Reshaping a minibinder against a Bacteroides fragilis nuclease domain

The starting design is an 83-residue helical minibinder that meets its target mainly through its first two helices and the loop after the second. The target is a NucA/NucB deoxyribonuclease domain-containing protein from Bacteroides fragilis, possibly just one domain of the full protein. Every structure and outcome here is computed: a model's judgment of the interface decides each result, with no assay behind it.

Target sequence: MDVLGLKGCYLKEAEEGQSYKFVLQISKSEYPETTRHIQNAIKKGHPDVVTISRKGATDRRKEAIANTKTKKGRDRDEWPMAMFKEGGSGADIEYILPSDNRGAGSSIRAALSGCNDGDTIKIEIIK

Starting binder: NESVSESDMEIYMKKMAEAMKLIKEALKLLAKLDKLLPAEEMEKLIDKFNDALYFPLVGEMSKALKKVIKKLKKKIAEAEAKQ

The predicted pose of the binder on its target:
Amino acid sequence: MDVLGLKGCYLKEAEEGQSYKFVLQISKSEYPETTRHIQNAIKKGHPDVVTISRKGATDRRKEAIANTKTKKGRDRDEWPMAMFKEGGSGADIEYILPSDNRGAGSSIRAALSGCNDGDTIKIEIIK
Amino acid sequence: NESVSESDMEIYMKKMAEAMKLIKEALKLLAKLDKLLPAEEMEKLIDKFNDALYFPLVGEMSKALKKVIKKLKKKIAEAEAKQ
């Protein structure tokens, strides 16, 4: 699997009347471990509508992983992600394949680069 | 939108293509470093890579990514010299 971590994330404006501004579609076939983590976290009660807040992301990352040790050959993935206001302490943490994590994470961040802090994003997992 | 013309969109798309190319390069370097460094040291480099992606302006993102790539290449050279 090559550098196509910049594939599989598609940003769309939300339909009229929705409480969120954008929909971010994330491909399950491109990022199977990241999307499974997100789905499991949502099942546990974590949000599927998140708010961009790049300010504070570094601190939220540290808080999110504070009680989960590094594991060789794995990345500690978090949902919600630290770039979202809903991330940080209490986020769901799973060990996932580094290429999946880093590809999905960079693709998501790049897809949202045109969005402002405060923008609300509905996460949608697609095939 | 009054802030976007076809010329501005073309410039934006070229800048985004450059940023995506830099992201791909950084991911390849990180994968190589996975084989050379312990997990704790890798986490610090991944944090710096992620910080570069937090710039909302694509041009600033690319500048930050170039700095990260330079650091990753230096780390590879240092790690290989110790072998």
């Amino acid at each position: 699997m090559d550098v196509l971590g910049l594939k599989g994330c598609y940003l769309k404006e939300a339909e009229e009347g929705q409480s969120y501004k954008f929909v971010l579609q994330i491909s399950k076939s491109e990022y199977p471990e990241t999307t499974r983590h997100i789905q499991n976290a949502i099942k546990k009660g974590h949000p599927d509508v998140v708010t961009i807040s790049r300010k504070g992301a570094t601190d939220r990352r540290k808080e999110a992983i504070a009680n989960t040790k590094t594991k060789k050959g794995r990345d500690r993935d978090e949902w919600p992600m630290a770039m979202f206001k809903e991330g940080g302490s209490g986020a769901d943490i799973e060990y996932i394949l580094p290429s999946d994590n880093r590809g999905a994470g960079s693709s998501i961040r790049a897809a949202l680069s045109g969005c402002n802090d405060g923008d609300t994003i509905k996460i949608e997992i697609i095939k | 939108n009054e802030s976007v013309s076809e010329s501005d969109m073309e410039i934006y798309m070229k800048k985004m293509a450059e940023a995506m190319k830099l992201i791909k390069e950084a991911l390849k370097l990180l994968a190589k470093l996975d084989k050379l460094l312990p997990a704790e040291e890798m986490e610090k480099l991944i944090d710096k890579f992620n910080d570069a992606l937090y710039f909302p302006l694509v041009g600033e993102m690319s500048k930050a990514l170039k700095k990260v790539i330079k650091k990753l290449k230096k780390k590879i050279a240092e790690a290989e010299a110790k072998q």

The site is rich in arginine. From the binder's first helix, M20 rests on target L6, while L27 and D34 meet target R102, the latter through a salt bridge. On the second helix, E40 hydrogen-bonds to target T70, E43 pairs with target R61 and R76, and I46, F49, N50 and L53 line up along target R102, S106 and R109. In the loop, binder Y54 lies among target R54, A57, M83 and R109, and binder P56 leans on target R54.

Each mutant is made from the running best and compared with it. Mutations always refer to the binder.

The first mutant, D47F on the second helix, is predicted to weaken binding. The aspartate only grazes target R61, whereas the phenylalanine lies against it, and binder Y54 picks up a hydrogen bond to that arginine. However, binder E43 loses its salt bridge to R61. In this setting, the new contacts may not make up for taking acidic partners away from a positive side chain.

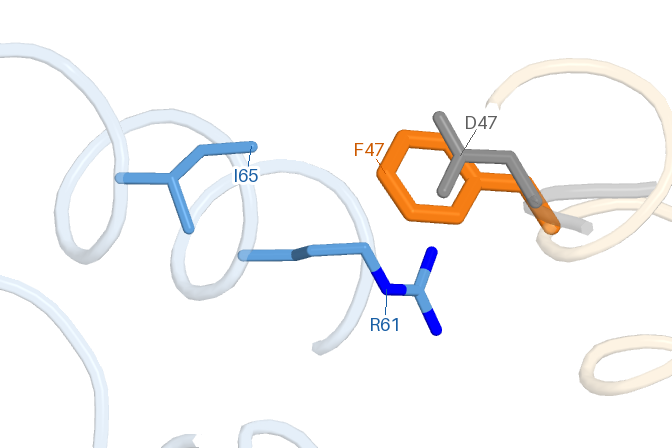
D47F near target R61 and I65, with the old side chain in gray, the new one in orange and target residues in blue. The close-ups each come from a single predicted structure, whose polar contacts are dashed; the discussion ignores those that don't recur across predictions.

With N50Y, one turn along, computed binding goes up. The asparagine contacts target R109, and the tyrosine keeps that contact while reaching target G105. Glycine leaves room on a helix surface, which a broad ring can plausibly cover. Binder A39 and E40 also settle against target T70, though binder Y54 leaves target A57. This mutant becomes the running best.

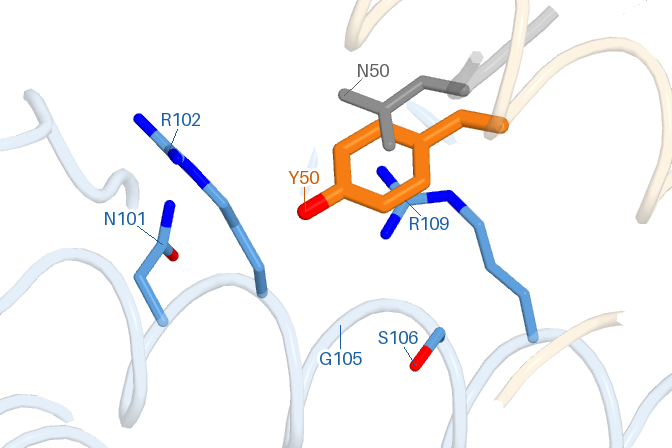
N50Y with target N101, R102, G105, S106 and R109.

P56Y, in the loop after the second helix, is predicted to diminish binding sharply. In the running best, the proline brushes target S113. With tyrosine there, the model cannot place the binder reliably, so there are no new contacts to interpret. The loop may need proline's rigidity or lack room for a large ring.

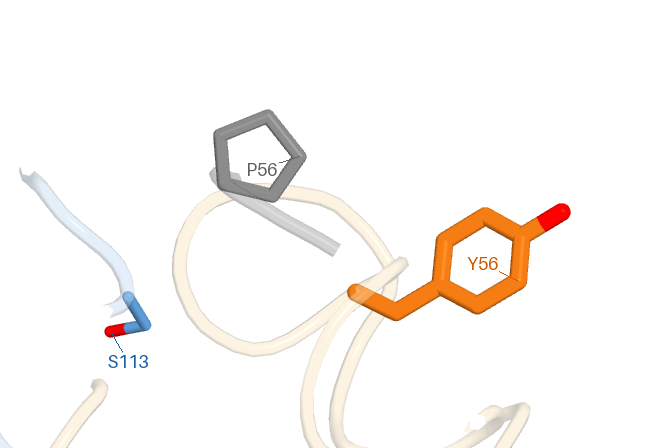
P56Y beside target S113, with the mutant laid onto the earlier design's pose.

For L53D, near the end of the second helix, the predicted effect is negative. Leucine lies against target S106 and R109. Aspartate forms a salt bridge with R109 but gives up S106, and the binder moves, losing the contacts of its E40, F49 and Y54 with target T70, S106 and R54, respectively. The leucine's nonpolar bulk seems to seat the helix in a way that a charge pair cannot.

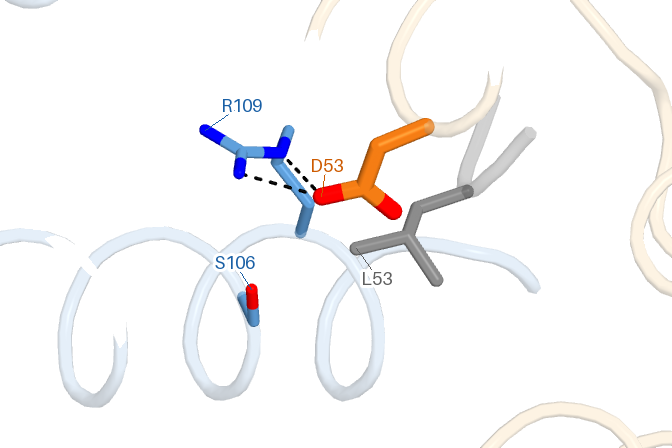
L53D with target S106 and R109.

The triple mutant N1S/D47F/Y54E is predicted to strengthen binding. Position 1, at the binder's tip, has no lasting target contact either way. F47 lies against target R61 and I65, where the aspartate had no stable partner. E54 retains the tyrosine's contacts with target R54, M83 and R109, and replaces its hydrogen bond to R109 with salt bridges to both R109 and R61. Nearby, binder Y50 now touches target R61 and hydrogen-bonds to target N101, and binder D51 hydrogen-bonds to target T58.

Binder E43 again loses its bridge to target R61, but this time E54 supplies another. That could explain why F47 fits here after faring poorly alone, although no mutation can be credited separately. All three are carried forward in the new running best.

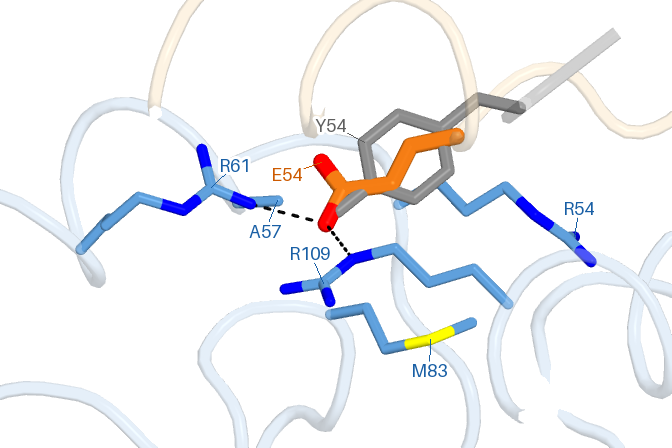
Y54E among target R54, A57, R61, M83 and R109.

M20Q, on the first helix, leaves predicted binding about the same. Methionine touches target L6 and A110. Glutamine keeps L6, drops A110 and reaches target G5, hydrogen-bonding to its backbone. It looks like an even trade of nonpolar contact for polar contact, and the running best keeps M20.

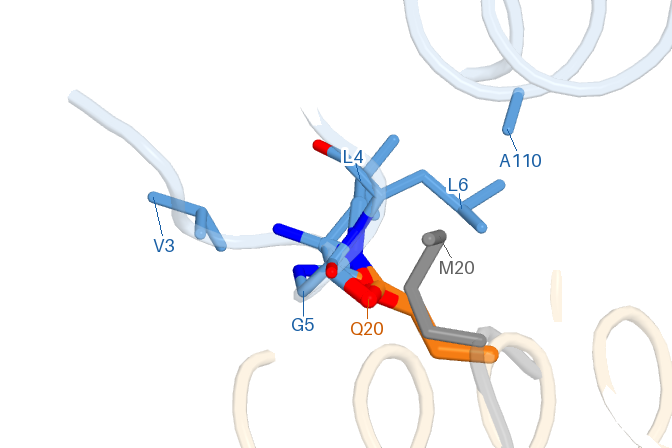
M20Q with target V3, L4, G5, L6 and A110.

Y50G makes the binder less likely to bind, by the model. The tyrosine lies against target R61 and R109 and hydrogen-bonds to target N101, while glycine hardly reaches the arginines and loses the bond. Binder E54 also stops resting on target M83 and R109, though it gains target A57. The ring probably both fills space and supports its neighbor, and glycine tends to loosen a helix as well.

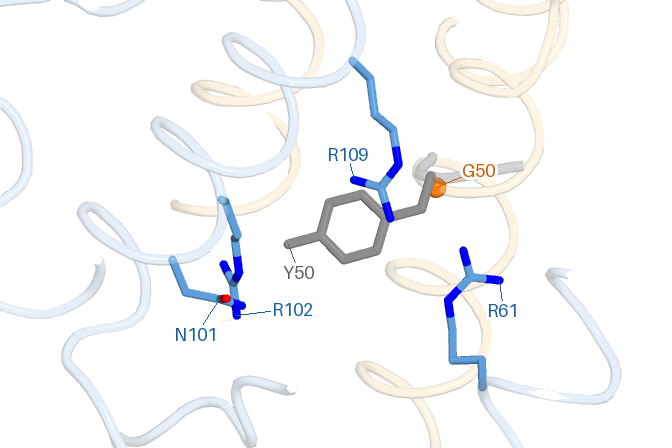
Y50G with target R61, N101, R102 and R109.

Computed binding holds roughly steady with E40D/F49L/K71I. On the second helix, the shorter D40 loses the hydrogen bond to target T70, and L49 only skims target S106, where the phenylalanine sat firmly. Binder position 71, on the third helix, stays out of the interface. Binder Y50 gains contact with target G105, and binder M16 loses target L4. The weakened contacts appear dispensable in this combination, but the mutations are not kept.

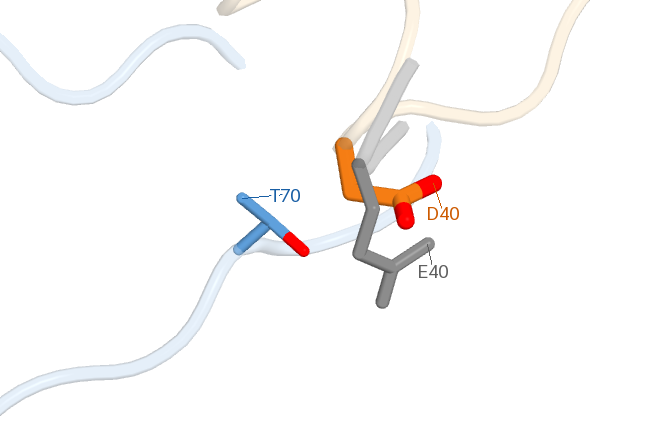
E40D, from the triple mutant, beside target T70.

E43Q has no clear predicted effect. The glutamate's salt bridge to target R76 becomes a hydrogen bond, and the glutamine lies against both R76 and target I65. Binder F47 gains target K62, while the binder's E40 and M16 lose their links to target T70 and L4. A neutral polar side chain of the same length apparently serves about as well as the charge. E43 stays.

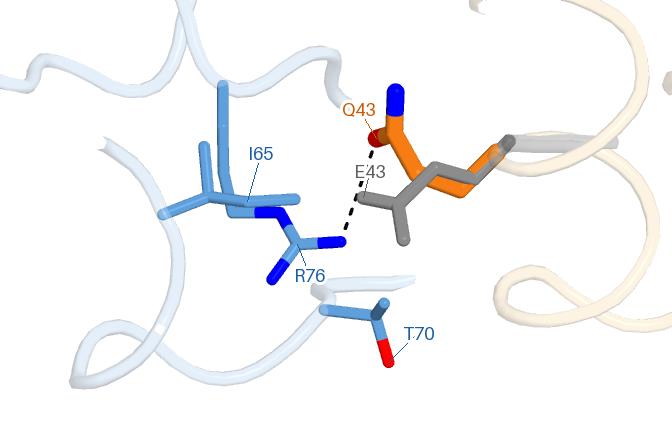
E43Q with target I65, T70 and R76.

D34E, on the first helix, is predicted to weaken binding. Both acids form a salt bridge with target R102, so the contacts do not explain the difference. One possibility is that the longer, more flexible glutamate is harder to hold in place.

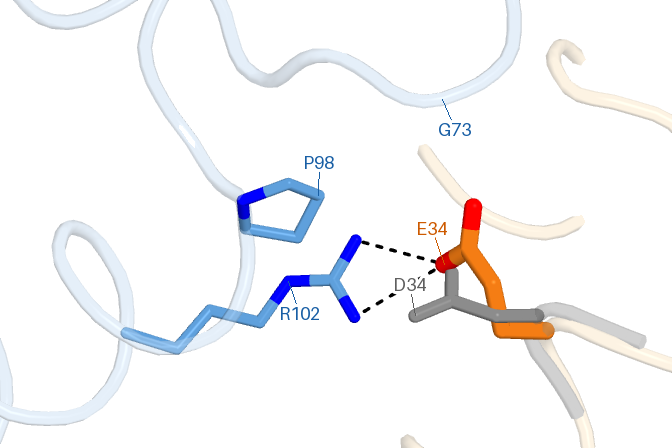
D34E with target G73, P98 and R102.

Computed binding goes down with A39L, at the start of the second helix. Alanine sits lightly beside the target loop at T70 and K71. Leucine reaches target K72, but neighboring binder E40 loses its hydrogen bond to T70. Since that bond also disappeared in mutants that scored level, the likelier problem is an awkward fit of the larger side chain against the loop.

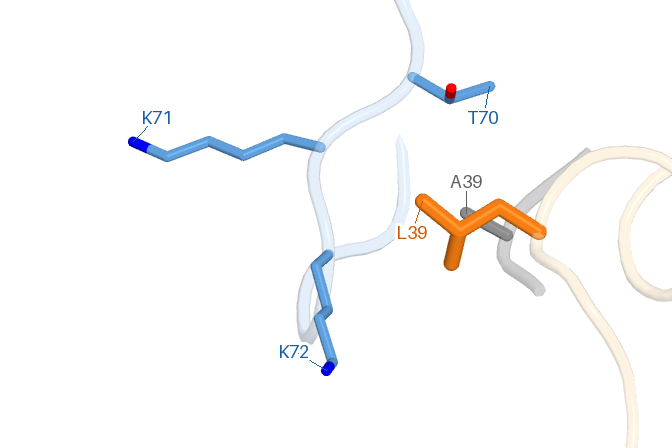
A39L beside target T70, K71 and K72.

The predicted effect of A39L/E43D/Y50F is negative. L39 presses against target K71 and K72, and D43 keeps the salt bridge to target R76 while touching T70. F50 lies along target R102, G105 and R109, leaving R61 and, with no hydroxyl, losing the hydrogen bond to N101. A39L is already unfavorable alone, so this mutant cannot tell us how much the hydroxyl is worth.

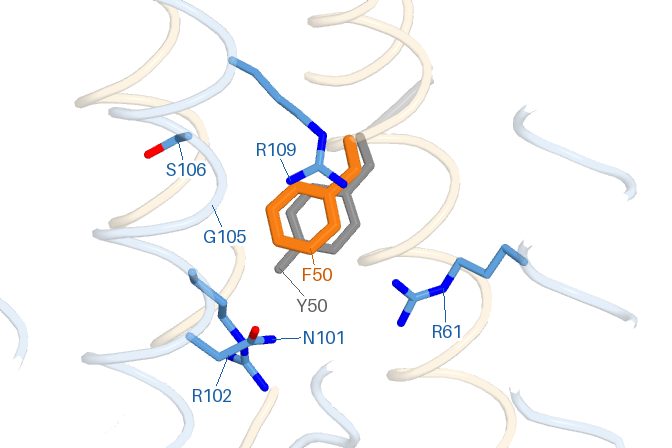
Y50F, from the triple mutant, with target R61, N101, R102, G105, S106 and R109.

Y12F, on the first helix, makes little difference to predicted binding. The tyrosine grazes target S113 and G114, and the phenylalanine grazes target L4 instead. Neither ring is closely engaged in this comparison, which may be why the hydroxyl is not missed. The running best keeps Y12.

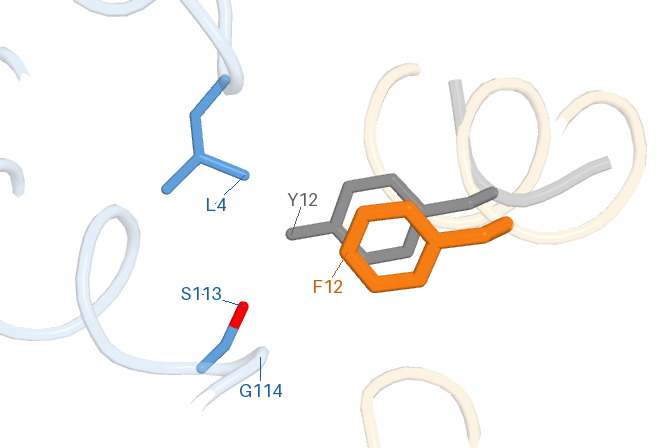
Y12F with target L4, S113 and G114.

Further along that helix, I23V also leaves computed binding essentially unchanged. Isoleucine has only faint contact with target S106 and A110, and valine retains a faint contact with S106. There seems to be little interface here to lose, and the mutation is not carried forward.

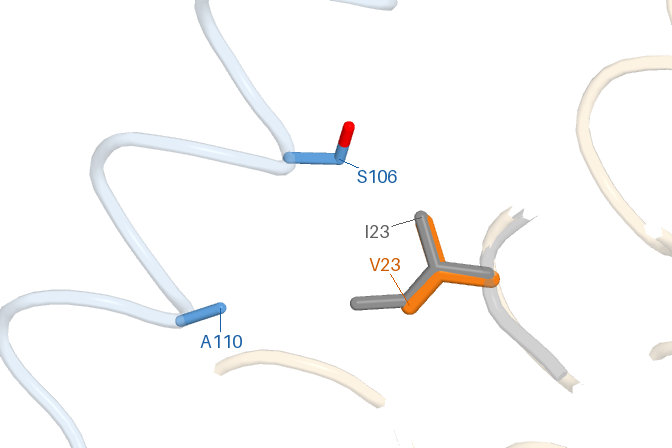
I23V with target S106 and A110.

E43P makes the binder far less likely to bind, by the model. The salt bridge to target R76 vanishes, proline finds no lasting partner, and the binder changes position, breaking the hydrogen bond from its E40 to target T70. Because glutamine was tolerated here, lost charge is an unlikely explanation by itself. Proline offers R76 no polar group and lacks the backbone NH a helix uses, so it probably distorts the second helix too.

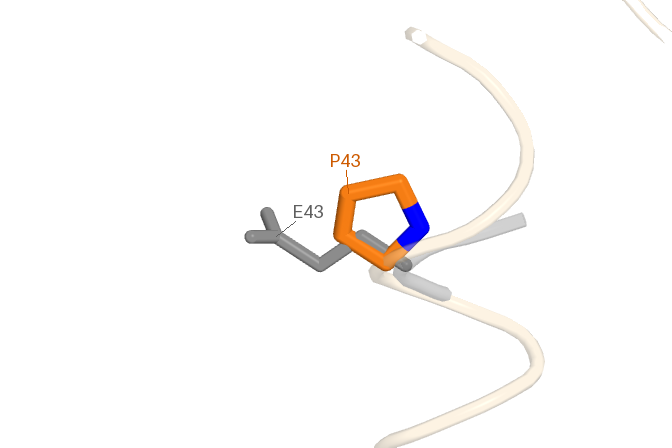
E43P, with the old binder laid onto the new pose and no target residue close enough to be drawn.

I46V, in the middle of the second helix, is predicted to boost binding. Isoleucine and valine both rest against target R102, so the contacts offer no explanation. Perhaps one carbon fewer lets the helix sit more comfortably against the arginine. V46 joins the running best.

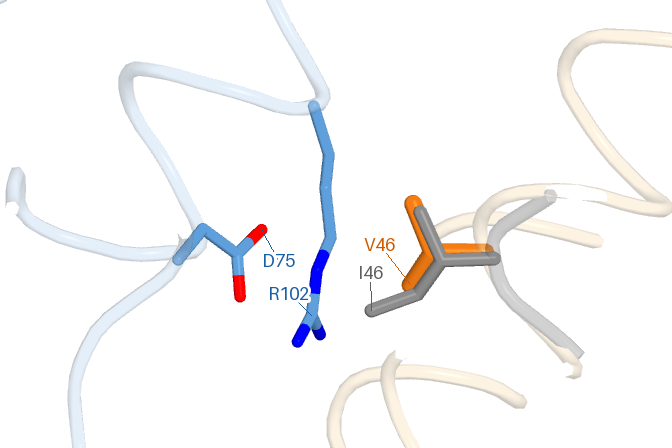
I46V with target D75 and R102.

With E2P/E40D/M42V, predicted binding stays about level. Binder position 2, in the opening loop, remains away from the target. D40 gives up the glutamate's hydrogen bond and close contact with target T70, while V42, like the methionine before it, only brushes target R102. These positions seem peripheral, and none of the mutations is kept.

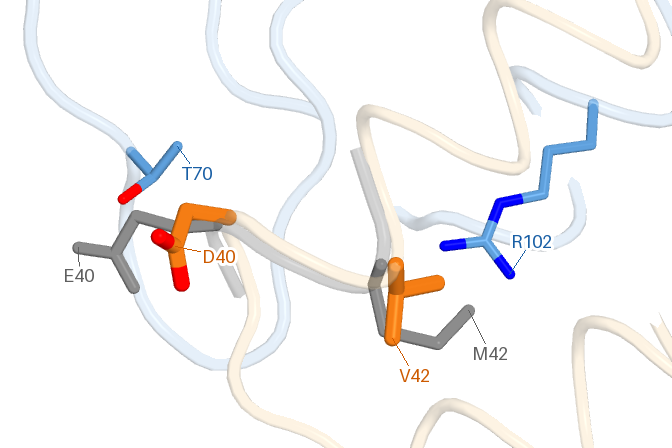
E40D and M42V with target T70 and R102.

M42K/Y50Q/M61F is predicted to diminish binding. K42 forms a salt bridge with target D75 but brings a positive charge close to target R102, which the methionine merely grazed. Q50 still touches target R61 and R109, with its hydrogen bond going to R61 instead of N101. On the binder's third helix, F61 lies against target R109 and A110, where the methionine only skimmed S113.

New contacts also link binder M13, P56 and V58 to target V3, G114 and S113, respectively. Yet binder E54 no longer rests on target M83 and R109, just as with Y50G. Losing the ring and adding a like charge are both plausible costs, though this mutant cannot separate them.

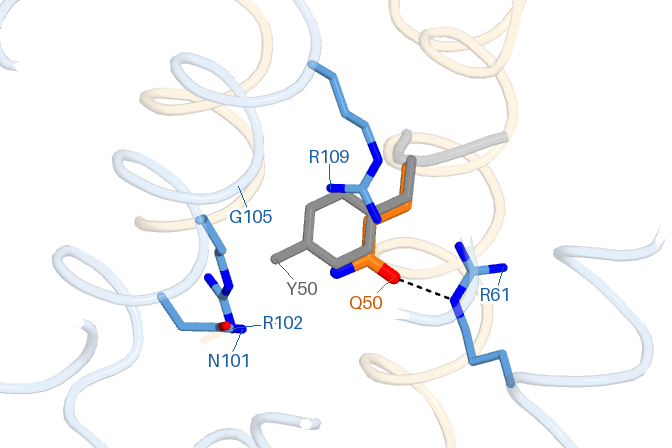
Y50Q, from the triple mutant, with target R61, N101, R102, G105 and R109.

On its own, E40D has a neutral predicted effect. The aspartate falls short of the glutamate's hydrogen bond and close contact with target T70. This agrees with both earlier mutants containing D40 and suggests that the bond contributes little. The running best keeps E40.

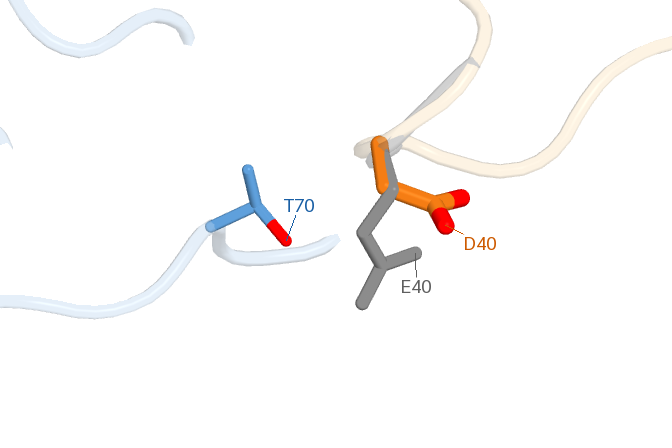
E40D alone, beside target T70.

The best design overall carries N1S/I46V/D47F/N50Y/Y54E. It is predicted to bind far more strongly than the starting design, and the model is confident in its interface.

Final binder: SESVSESDMEIYMKKMAEAMKLIKEALKLLAKLDKLLPAEEMEKLVFKFYDALEFPLVGEMSKALKKVIKKLKKKIAEAEAKQ

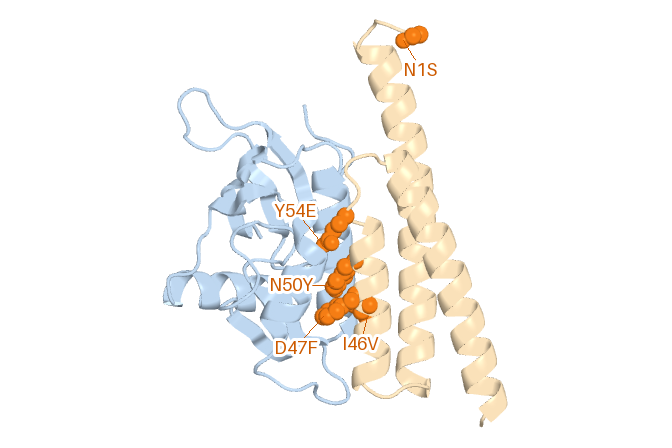
The whole final complex, with the target in pale blue, the binder in pale orange and side chains that differ from the start as orange spheres.

The predictions favor a binder that meets this target's arginines with both nonpolar surface and well-placed acids. The second helix and the following loop carry most of the interface. They favor tyrosine at binder position 50, lying against target R61 and R109 and hydrogen-bonding to N101, and leucine at 53, covering target S106 and R109. Glutamate at 54 bridges target R61 and R109, with phenylalanine at 47 against target R61 and I65, though these two are supported only in combination. Around target R102, the preference is for compact side chains: valine at binder position 46 and aspartate at 34. Binder position 43 takes glutamate or glutamine facing target R76, while positions 12, 20, 23 and 40 tolerate the modest substitutions tried.

The predictions argue most strongly against proline at binder position 43 and tyrosine in place of the loop's P56. They also disfavor leucine at 39, glycine at 50, aspartate at 53, and phenylalanine at 47 without its accompanying mutations. A positive charge beside target R102 is suspect, though never tested alone. Even on a surface this rich in arginine, a new salt bridge does not guarantee stronger predicted binding when it costs a side chain that fits.